# Side-chain replacements in a nanobody against a PH domain-containing protein

Target, a PH domain-containing protein from Pseudomonadota (possibly a single domain of it): MEKPLIVTLEAAFAGFTFLPWFAWASNSLNPKLILHADHVEYRVLRTRTRPYGEIARVDYRKAPGTENVVLEFHGAKTTFIANTGLVRRAREAITLLHQQGCPLSERAQALLLPSGP

Starting nanobody (VHH): DVQLVESGGGLVQPGGSLRLSCAASGRTSGIHAMGWFRQAPGKEREFIGAISLNIGNTYYALSEKGRFTISRDNSKNTLYLQMNSLRPEDTAVYYCAAFELLEDGDDVIFYWGQGTLVTVSS

Structure prediction before any mutation:
């Protein structure tokens, strides 16, 4: 991919792997998720970058009014949670993360399955 | 480097109320969330709820919704658990927890208090 994918977010959150329903930080003013050629760039409190190989798992979580892409990282107990607000945005991001070799959860993989012929 | 001391436990009748306190001291600058857990005899430690120190929002386990309230006094580094409509099954040792983020934000150190016993006697 020559051009980064800037994923439109409604908000971003920081969570914990051991409390997946809890967020200890949020950003609805200037959240960030940008998928570059060889790394991900994201922000809740400060801008972070990581090679795709550091992503241990990509998950998808839906709740009323939210469409969340979740990134878990090798050796980290903190998580990044991106509310895209629209399922098509979440699918686009997860598709690209999958193409970069990131492991997908069952929920994330199900989101990418074809709906029919 | 963080010390947590719970207090306020004791014997209370069913239907009663009790307020637990957790005083945090030491190096608290890296603490981003605090919470309450409990452990009844013969059972695993159970999450009750947590508060984000950055956002100020609270989150509760579904089973505790409506009876327990977590609050914080920012000026005193003190976390509270208000428990109302207590039942014998609430009998447990109640633990305060704090979650410190390491410098890079990737890992978390857990700090636990020694616990305070709440007994709800019929």
């Amino acid at each position: 991919m020559e051009k980064p994918l800037i994923v439109t977010l409604e908000a971003a959150f920081a969570g914990f792997t051991f409390l997946p329903w809890f967020a200890w930080a949020s950003n609805s003013l200037n959240p960030k998720l940008i998928l570059h050629a060889d790394h991900v760039e994201y922000r809740v409190l400060r801008t972070r970058t990581r090679p795709y190989g550091e992503i241990a798992r990509v998950d998808y979580r839906k709740a009323p009014g939210t469409e969340n892409v979740v990134l878990e990282f090798h050796g980290a107990k903190t998580t990044f949670i991106a509310n895209t607000g629209l399922v098509r945005r979440a699918r686009e991001a997860i598709t690209l993360l999958h193409q970069q070799g990131c492991p997908l959860s069952e929920r994330a993989q199900a989101l990418l399955l074809p709906s029919g012929p | 480097d963080v010390q947590l001391v719970e207090s306020g436990g004791g014997l209370v009748q069913p239907g009663g109320s009790l307020r637990l306190s957790c005083a945090a001291s030491g190096r608290t600058s890296g603490i981003h969330a605090m919470g309450w857990f409990r452990q009844a005899p013969g059972k695993e430690r159970e999450f009750i709820g947590a508060i984000s120190l950055n956002i100020g929002n609270t989150y509760y386990a579904l089973s505790e919704k409506g009876r327990f309230t977590i609050s914080r006094d920012n000026s005193k580094n003190t976390l509270y658990l208000q428990m109302n409509s207590l039942r014998p099954e609430d009998t447990a040792v109640y633990y305060c927890a704090a979650f410190e983020l390491l410098e890079d934000g990737d890992d978390v150190i857990f700090y636990w208090g020694q616990g305070t016993l709440v007994t709800v006697s019929s």

The target site combined a hydrophobic stretch, including Phe16, Phe18, Leu19, Trp21, Phe22 and Trp24, with a basic region formed by Arg46, Arg48, Arg50 and Lys77. The binder's CDR1 and CDR2 loops lay against the hydrophobic stretch, while CDR3 reached both regions. Residues are numbered sequentially along each chain, without an antibody numbering scheme.

All structures and binding outcomes described here were computed predictions, and none was measured. Each candidate was compared with the parent sequence, the best design up to that point, and its replacements were kept only where stated.

## N54S and I55F

Predicted binding was weaker with N54S and I55F in CDR2. In the parent sequence, Asn54 only grazed target Trp24, while Ile55 lay against Trp24, Ala25 and Ser26. The candidate could not be placed reliably on the target, so its contacts offered no explanation, and neither replacement could be singled out.

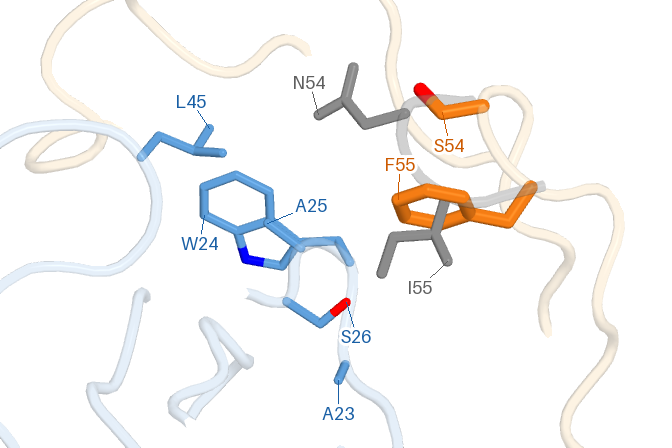
N54S and I55F near target Trp24, Ala25 and Ser26, with old side chains in gray, new ones in orange and target residues in blue. In every panel, a dashed line is a polar contact in that particular model; the text follows the consensus of the predictions, so the two can differ.

## D107L and F110N

The CDR3 pair D107L and F110N scored below the parent sequence. Asp107 had formed a salt bridge with target Lys77, and Phe110 had rested against target Phe18. No dependable binding mode emerged, and the loss of the charge, the aromatic ring or both may have been responsible.

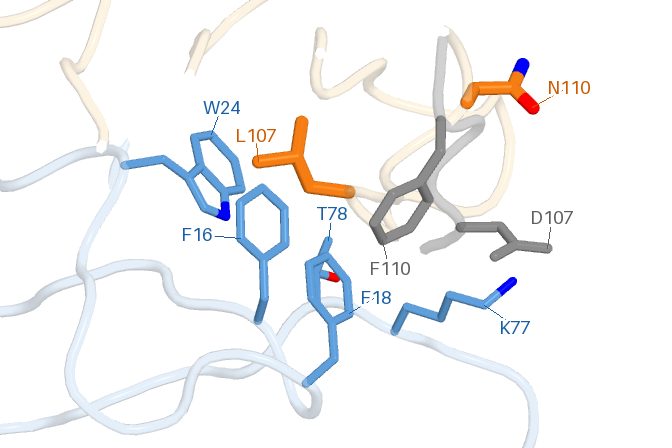
D107L and F110N laid onto the parent's pose, near target Phe16, Phe18 and Lys77.

## N57T

N57T in CDR2 gave a predicted gain and entered the parent sequence. Asn57 had only brushed target Ala23, and Thr57 made no lasting target contact, although binder Ile55 now reached Ala23. The benefit was probably indirect, with the β-branched threonine perhaps favoring a better local backbone shape.

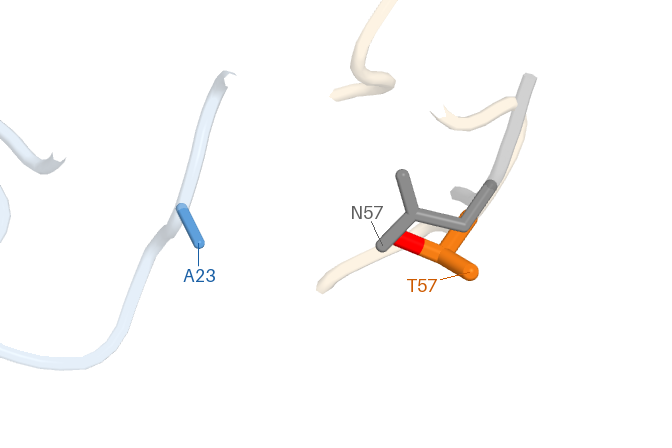
N57T beside target Ala23.

## I55F and F99A

Combining I55F with F99A caused a large predicted loss. Ile55 in CDR2 had covered target Ala23 through Ser26, and Phe99 in CDR3 had met target Phe16 and Phe18. The candidate's position was uncertain. Alanine would plausibly leave a gap in that aromatic cluster, but its effect was not separated from that of I55F.

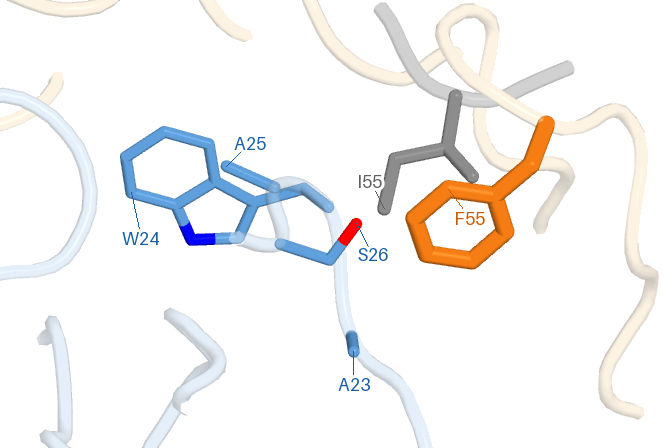
I55F with target Ala23, Trp24, Ala25 and Ser26.

## G105S and V108L

G105S and V108L, both in CDR3, were predicted to destabilize the complex severely. The Gly105 backbone had hydrogen-bonded to target Thr78, and Val108 had nestled among target Phe16, Phe18 and Lys77. Leucine may have fitted that space poorly, but without a trustworthy model of the complex the cause remained open.

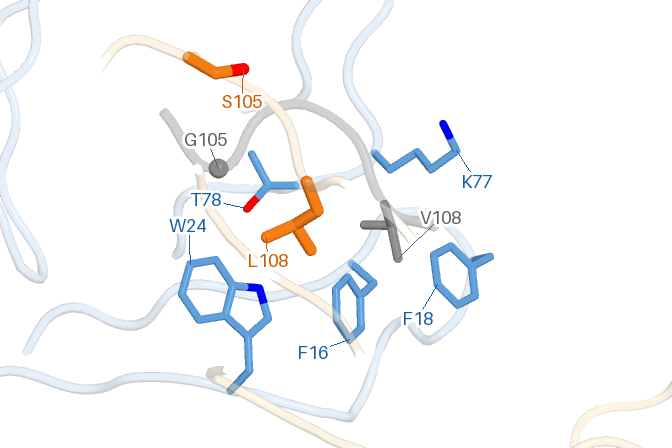
G105S and V108L near target Phe16, Phe18, Lys77 and Thr78.

## I51V

The candidate carrying I51V scored below the parent sequence. Ile51 in CDR2 had made only marginal contact with target Phe22, yet shortening it left no reliable binding mode. So little contact did not account for the loss, and a role in supporting the loop was one possibility.

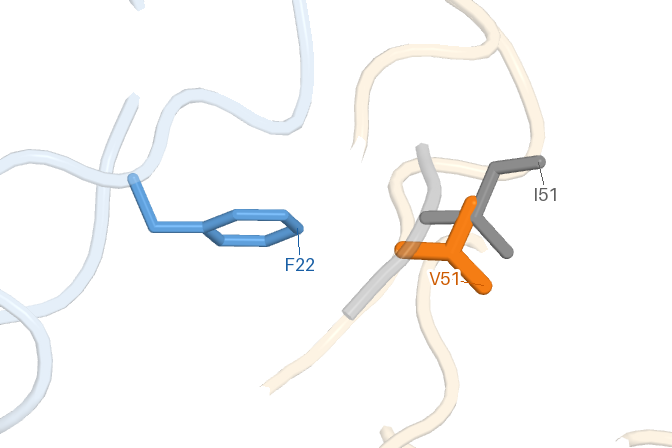
I51V beside target Phe22.

## D106W and D107Y

With D106W and D107Y in CDR3, predicted binding was much weaker. Asp106 had formed salt bridges with target Arg48 and Arg50, touched Ala76 and shared a backbone hydrogen bond with Lys77, whose charge Asp107 had paired with. The candidate had no well-defined placement. Bulky, neutral rings were probably poor substitutes for carboxylates facing this basic surface.

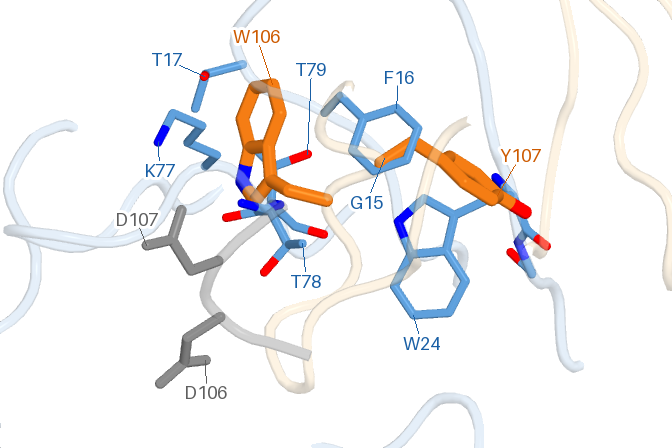
D106W and D107Y laid onto the parent's pose, near target Phe16, Trp24, Lys77 and Thr78.

## N54L and Y59L

N54L and Y59L in CDR2 made predicted binding much stronger, and both were carried forward. Asn54, which in this parent hydrogen-bonded to the backbone of target Trp24, gave way to a leucine that lay against target Ala25 and Leu45. Leu59 kept the contacts that tyrosine had made with target Trp21 and Phe22.

Elsewhere, binder Ala33 reached target Phe16, and binder Thr57 gained a hydrogen bond to the backbone of target Ala23, which Ile55 no longer touched. The added hydrophobic contact at position 54 was a plausible source of the gain, although neither replacement was tested alone.

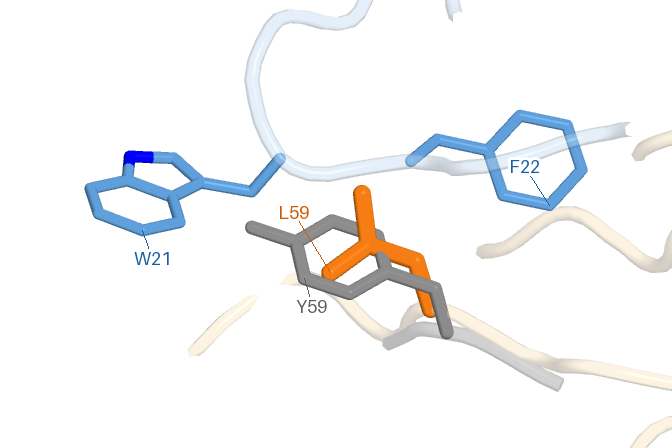
Y59L with target Trp21 and Phe22.

## L101W and D106E

A large predicted loss followed L101W and D106E in CDR3. Leu101 had contacted target Phe16, Trp24 and Thr78, whereas tryptophan retained only Trp24. Glu106 still paired with target Arg48 and Arg50 but lost the Ala76 contact and the backbone bond to Lys77. Binder Asp104 and Gly105 also lost their backbone hydrogen bonds, and Ala33 parted from target Phe16. Preserving charge was apparently insufficient when larger side chains disturbed the loop's fit.

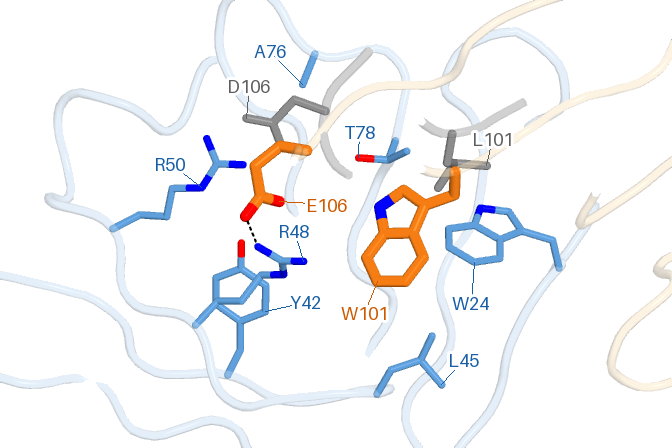
L101W and D106E with target Trp24, Arg48, Arg50, Ala76 and Thr78.

## I51Y and D104E

I51Y in CDR2 with D104E in CDR3 scored below the parent sequence. Tyr51, like isoleucine, scarcely reached target Phe22. Glu104 kept the backbone hydrogen bond to target Arg48, leaned on Arg46 and added salt bridges to both. These richer contacts did not explain the loss, which might have reflected the cost of accommodating tyrosine within the binder.

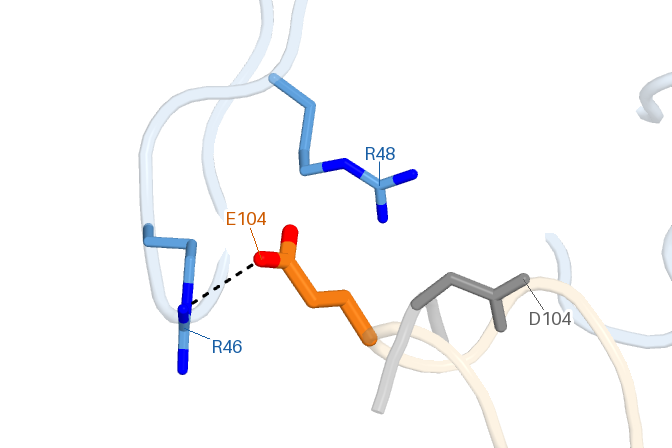
D104E with target Arg46 and Arg48.

## A50M

A50M in CDR2 was predicted to destabilize the complex. Methionine kept alanine's contact with target Phe22 and extended to Leu19. However, binder Asp106 lost its backbone bond to target Lys77, and Val108 separated from target Phe18. The longer side chain may have shifted the binder enough to loosen CDR3.

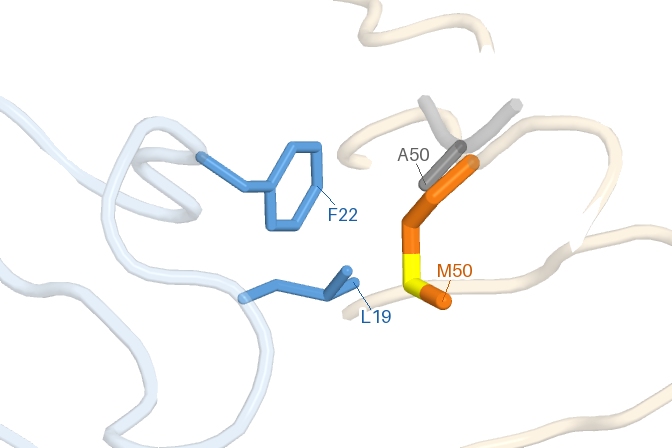
A50M with target Leu19 and Phe22.

## I55F and F110D

The candidate with I55F and F110D scored far below the parent sequence. Phe55 touched target Trp24 and Ala25, as isoleucine had. At position 110 in CDR3, packing against target Phe18 and Lys77 was exchanged for a salt bridge to Lys77. Binder Val108 also lost Phe18, and the hydrogen bonds from Thr57 and Asp106 to the target backbone disappeared. Uncovering Phe18 probably cost more than the charge pair returned, though I55F may have contributed.

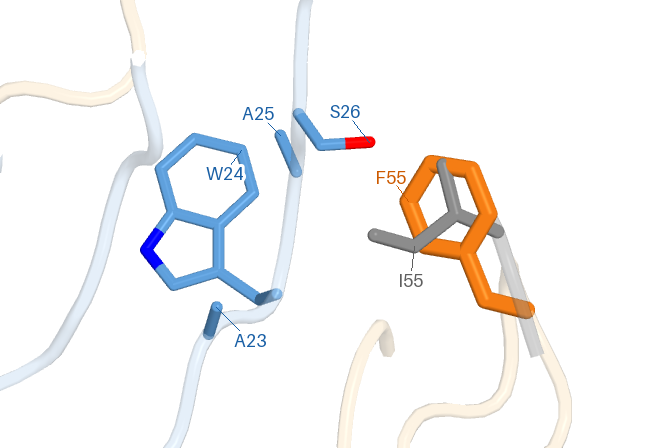
I55F near target Ala23, Trp24, Ala25 and Ser26.

## H32F

Predicted binding was weaker after H32F in CDR1. Phenylalanine retained histidine's contact with target Trp24 and added Phe16, while binder Ser52 reached target Phe22 and the Gly105 backbone bonded to target Arg48. In exchange, binder Ala33 and Leu101 lost Phe16, and Val108 lost target Phe18. The new ring appeared to displace existing hydrophobic packing.

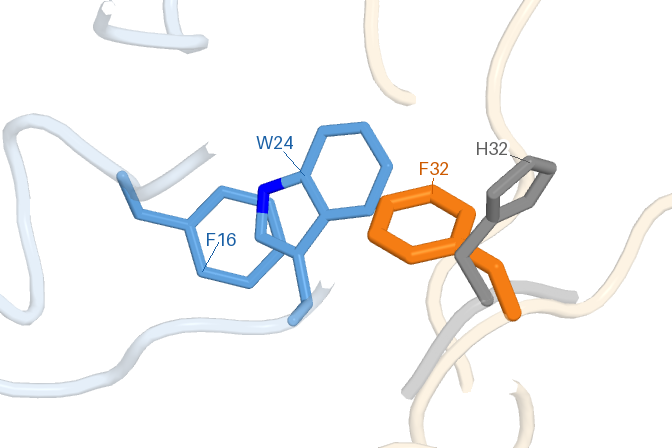
H32F with target Phe16 and Trp24.

## I55Q

I55Q in CDR2 produced a predicted loss. Glutamine stayed against target Ala25 and hydrogen-bonded to both the backbone and side chain of Ser26, but gave up isoleucine's contact with Trp24. Polar groups must shed water to form such bonds, which may be why they did not compensate for the lost packing.

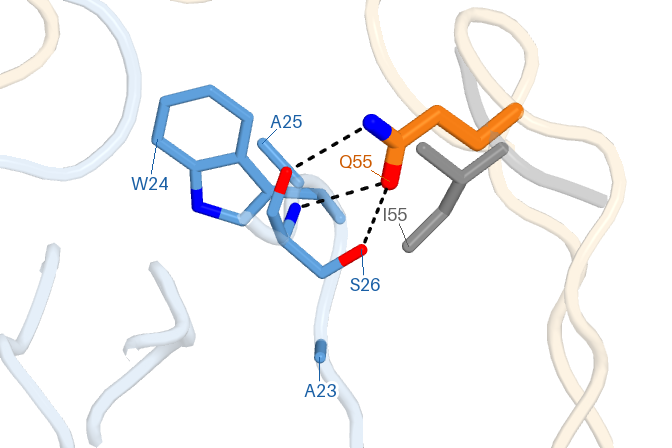
I55Q with target Trp24, Ala25 and Ser26.

## I55Y

I55Y was predicted to destabilize the complex greatly. Isoleucine had fitted against target Trp24 and Ala25, whereas the tyrosine candidate had no convincing placement. Together with the glutamine result and the losses in candidates containing I55F, this suggested that the position suited a compact aliphatic side chain.

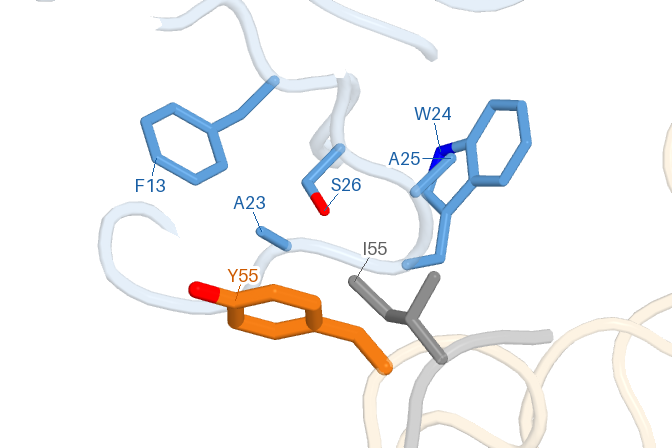
I55Y near target Phe13, Trp24, Ala25 and Ser26.

## A50Q and D106V

Predicted binding fell sharply with A50Q in CDR2 and D106V in CDR3. Binder Ala50 had sat against target Phe22, and Asp106 had paired with target Arg48 and Arg50. The new contacts could not be established. Crowding by glutamine and the removal of the negative charge were both plausible causes.

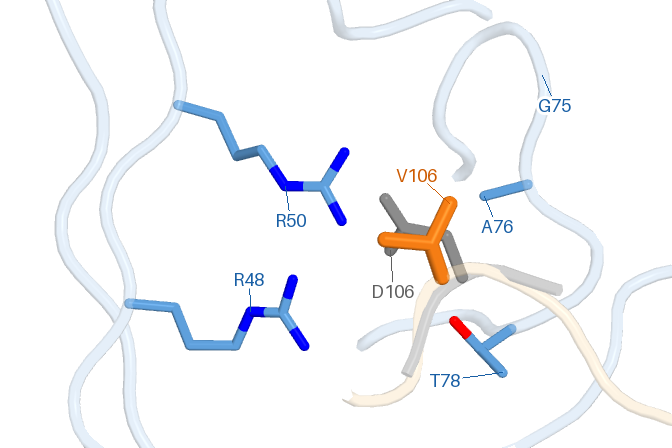
D106V near target Arg48, Arg50 and Ala76.

## G105E and D107S

G105E and D107S in CDR3 scored above the parent sequence, and both were retained. Glu105 preserved glycine's backbone hydrogen bond to target Thr78 and added salt bridges with target Arg46 and Arg48. Asp107 no longer had a persistent target contact in this parent, and serine made none either. The pair probably helped by moving a negative charge to a position where it had partners.

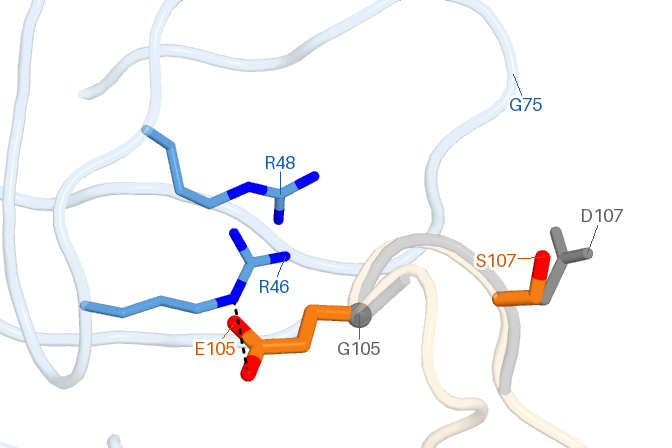
G105E and D107S with target Arg46, Arg48 and Gly75.

## V108F and F110E

V108F with F110E in CDR3 gave a predicted loss. Phe108 kept valine's contacts with target Phe16, Phe18 and Lys77, and binder Asp106 gained a backbone bond to target Thr78. Glu110, however, lost phenylalanine's contact with Phe18 and found no steady partner. Reduced cover of Phe18 was a possible cause, as was the added bulk at position 108.

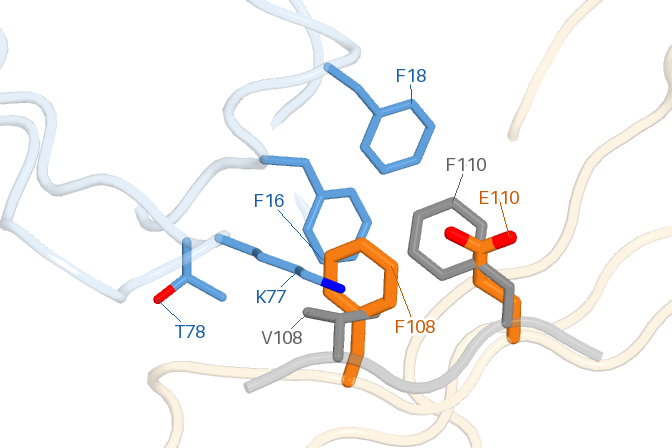
V108F and F110E with target Phe16, Phe18, Lys77 and Thr78.

## The final design and the target's preferences

The best design carried N54L, N57T, Y59L, G105E and D107S. It scored far above the starting nanobody, and its interface was predicted with confidence.

Final sequence: DVQLVESGGGLVQPGGSLRLSCAASGRTSGIHAMGWFRQAPGKEREFIGAISLLIGTTLYALSEKGRFTISRDNSKNTLYLQMNSLRPEDTAVYYCAAFELLEDEDSVIFYWGQGTLVTVSS

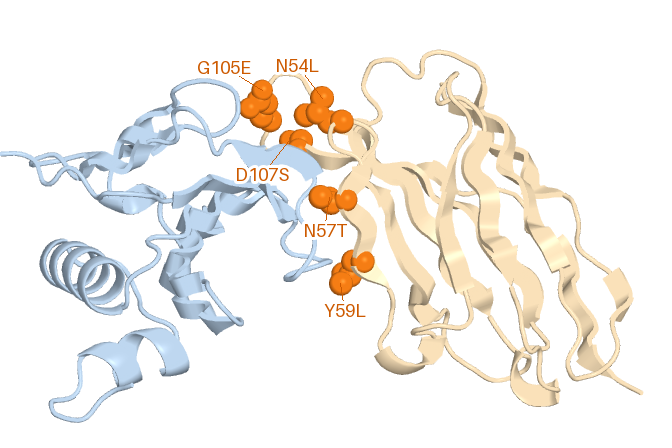
The final complex, with the target in pale blue, the binder in pale orange and the side chains changed from the start as orange spheres.

Along the hydrophobic stretch, the predictions favored aliphatic side chains in CDR2: Leu54 against target Ala25 and Leu45, Ile55 against Trp24 and Ala25, and Leu59 against Trp21 and Phe22. The binder's small Ala33 and Ala50 accommodated target Phe22, its Ser52 and Thr57 bonded to the target backbone, and framework Phe47 met target Leu19. Binder His32 and Leu101 lay against target Trp24, while Phe99, Val108 and Phe110 together covered target Phe16 and Phe18.

At the basic region, the predictions favored acidic side chains that left the CDR3 backbone hydrogen bonds intact, with Glu105 facing target Arg46 and Arg48, and Asp106 facing Arg48 and Arg50.

They disfavored aromatic or polar residues at binder position 55, extra bulk at 50, phenylalanine at 32 and changes to Ile51. Every candidate that replaced Phe99, Leu101, Asp106, Val108 or Phe110 also scored below its parent, although each carried a second replacement. New contacts generally brought no predicted benefit when they came at the expense of existing aromatic packing or the backbone hydrogen bonds of CDR3.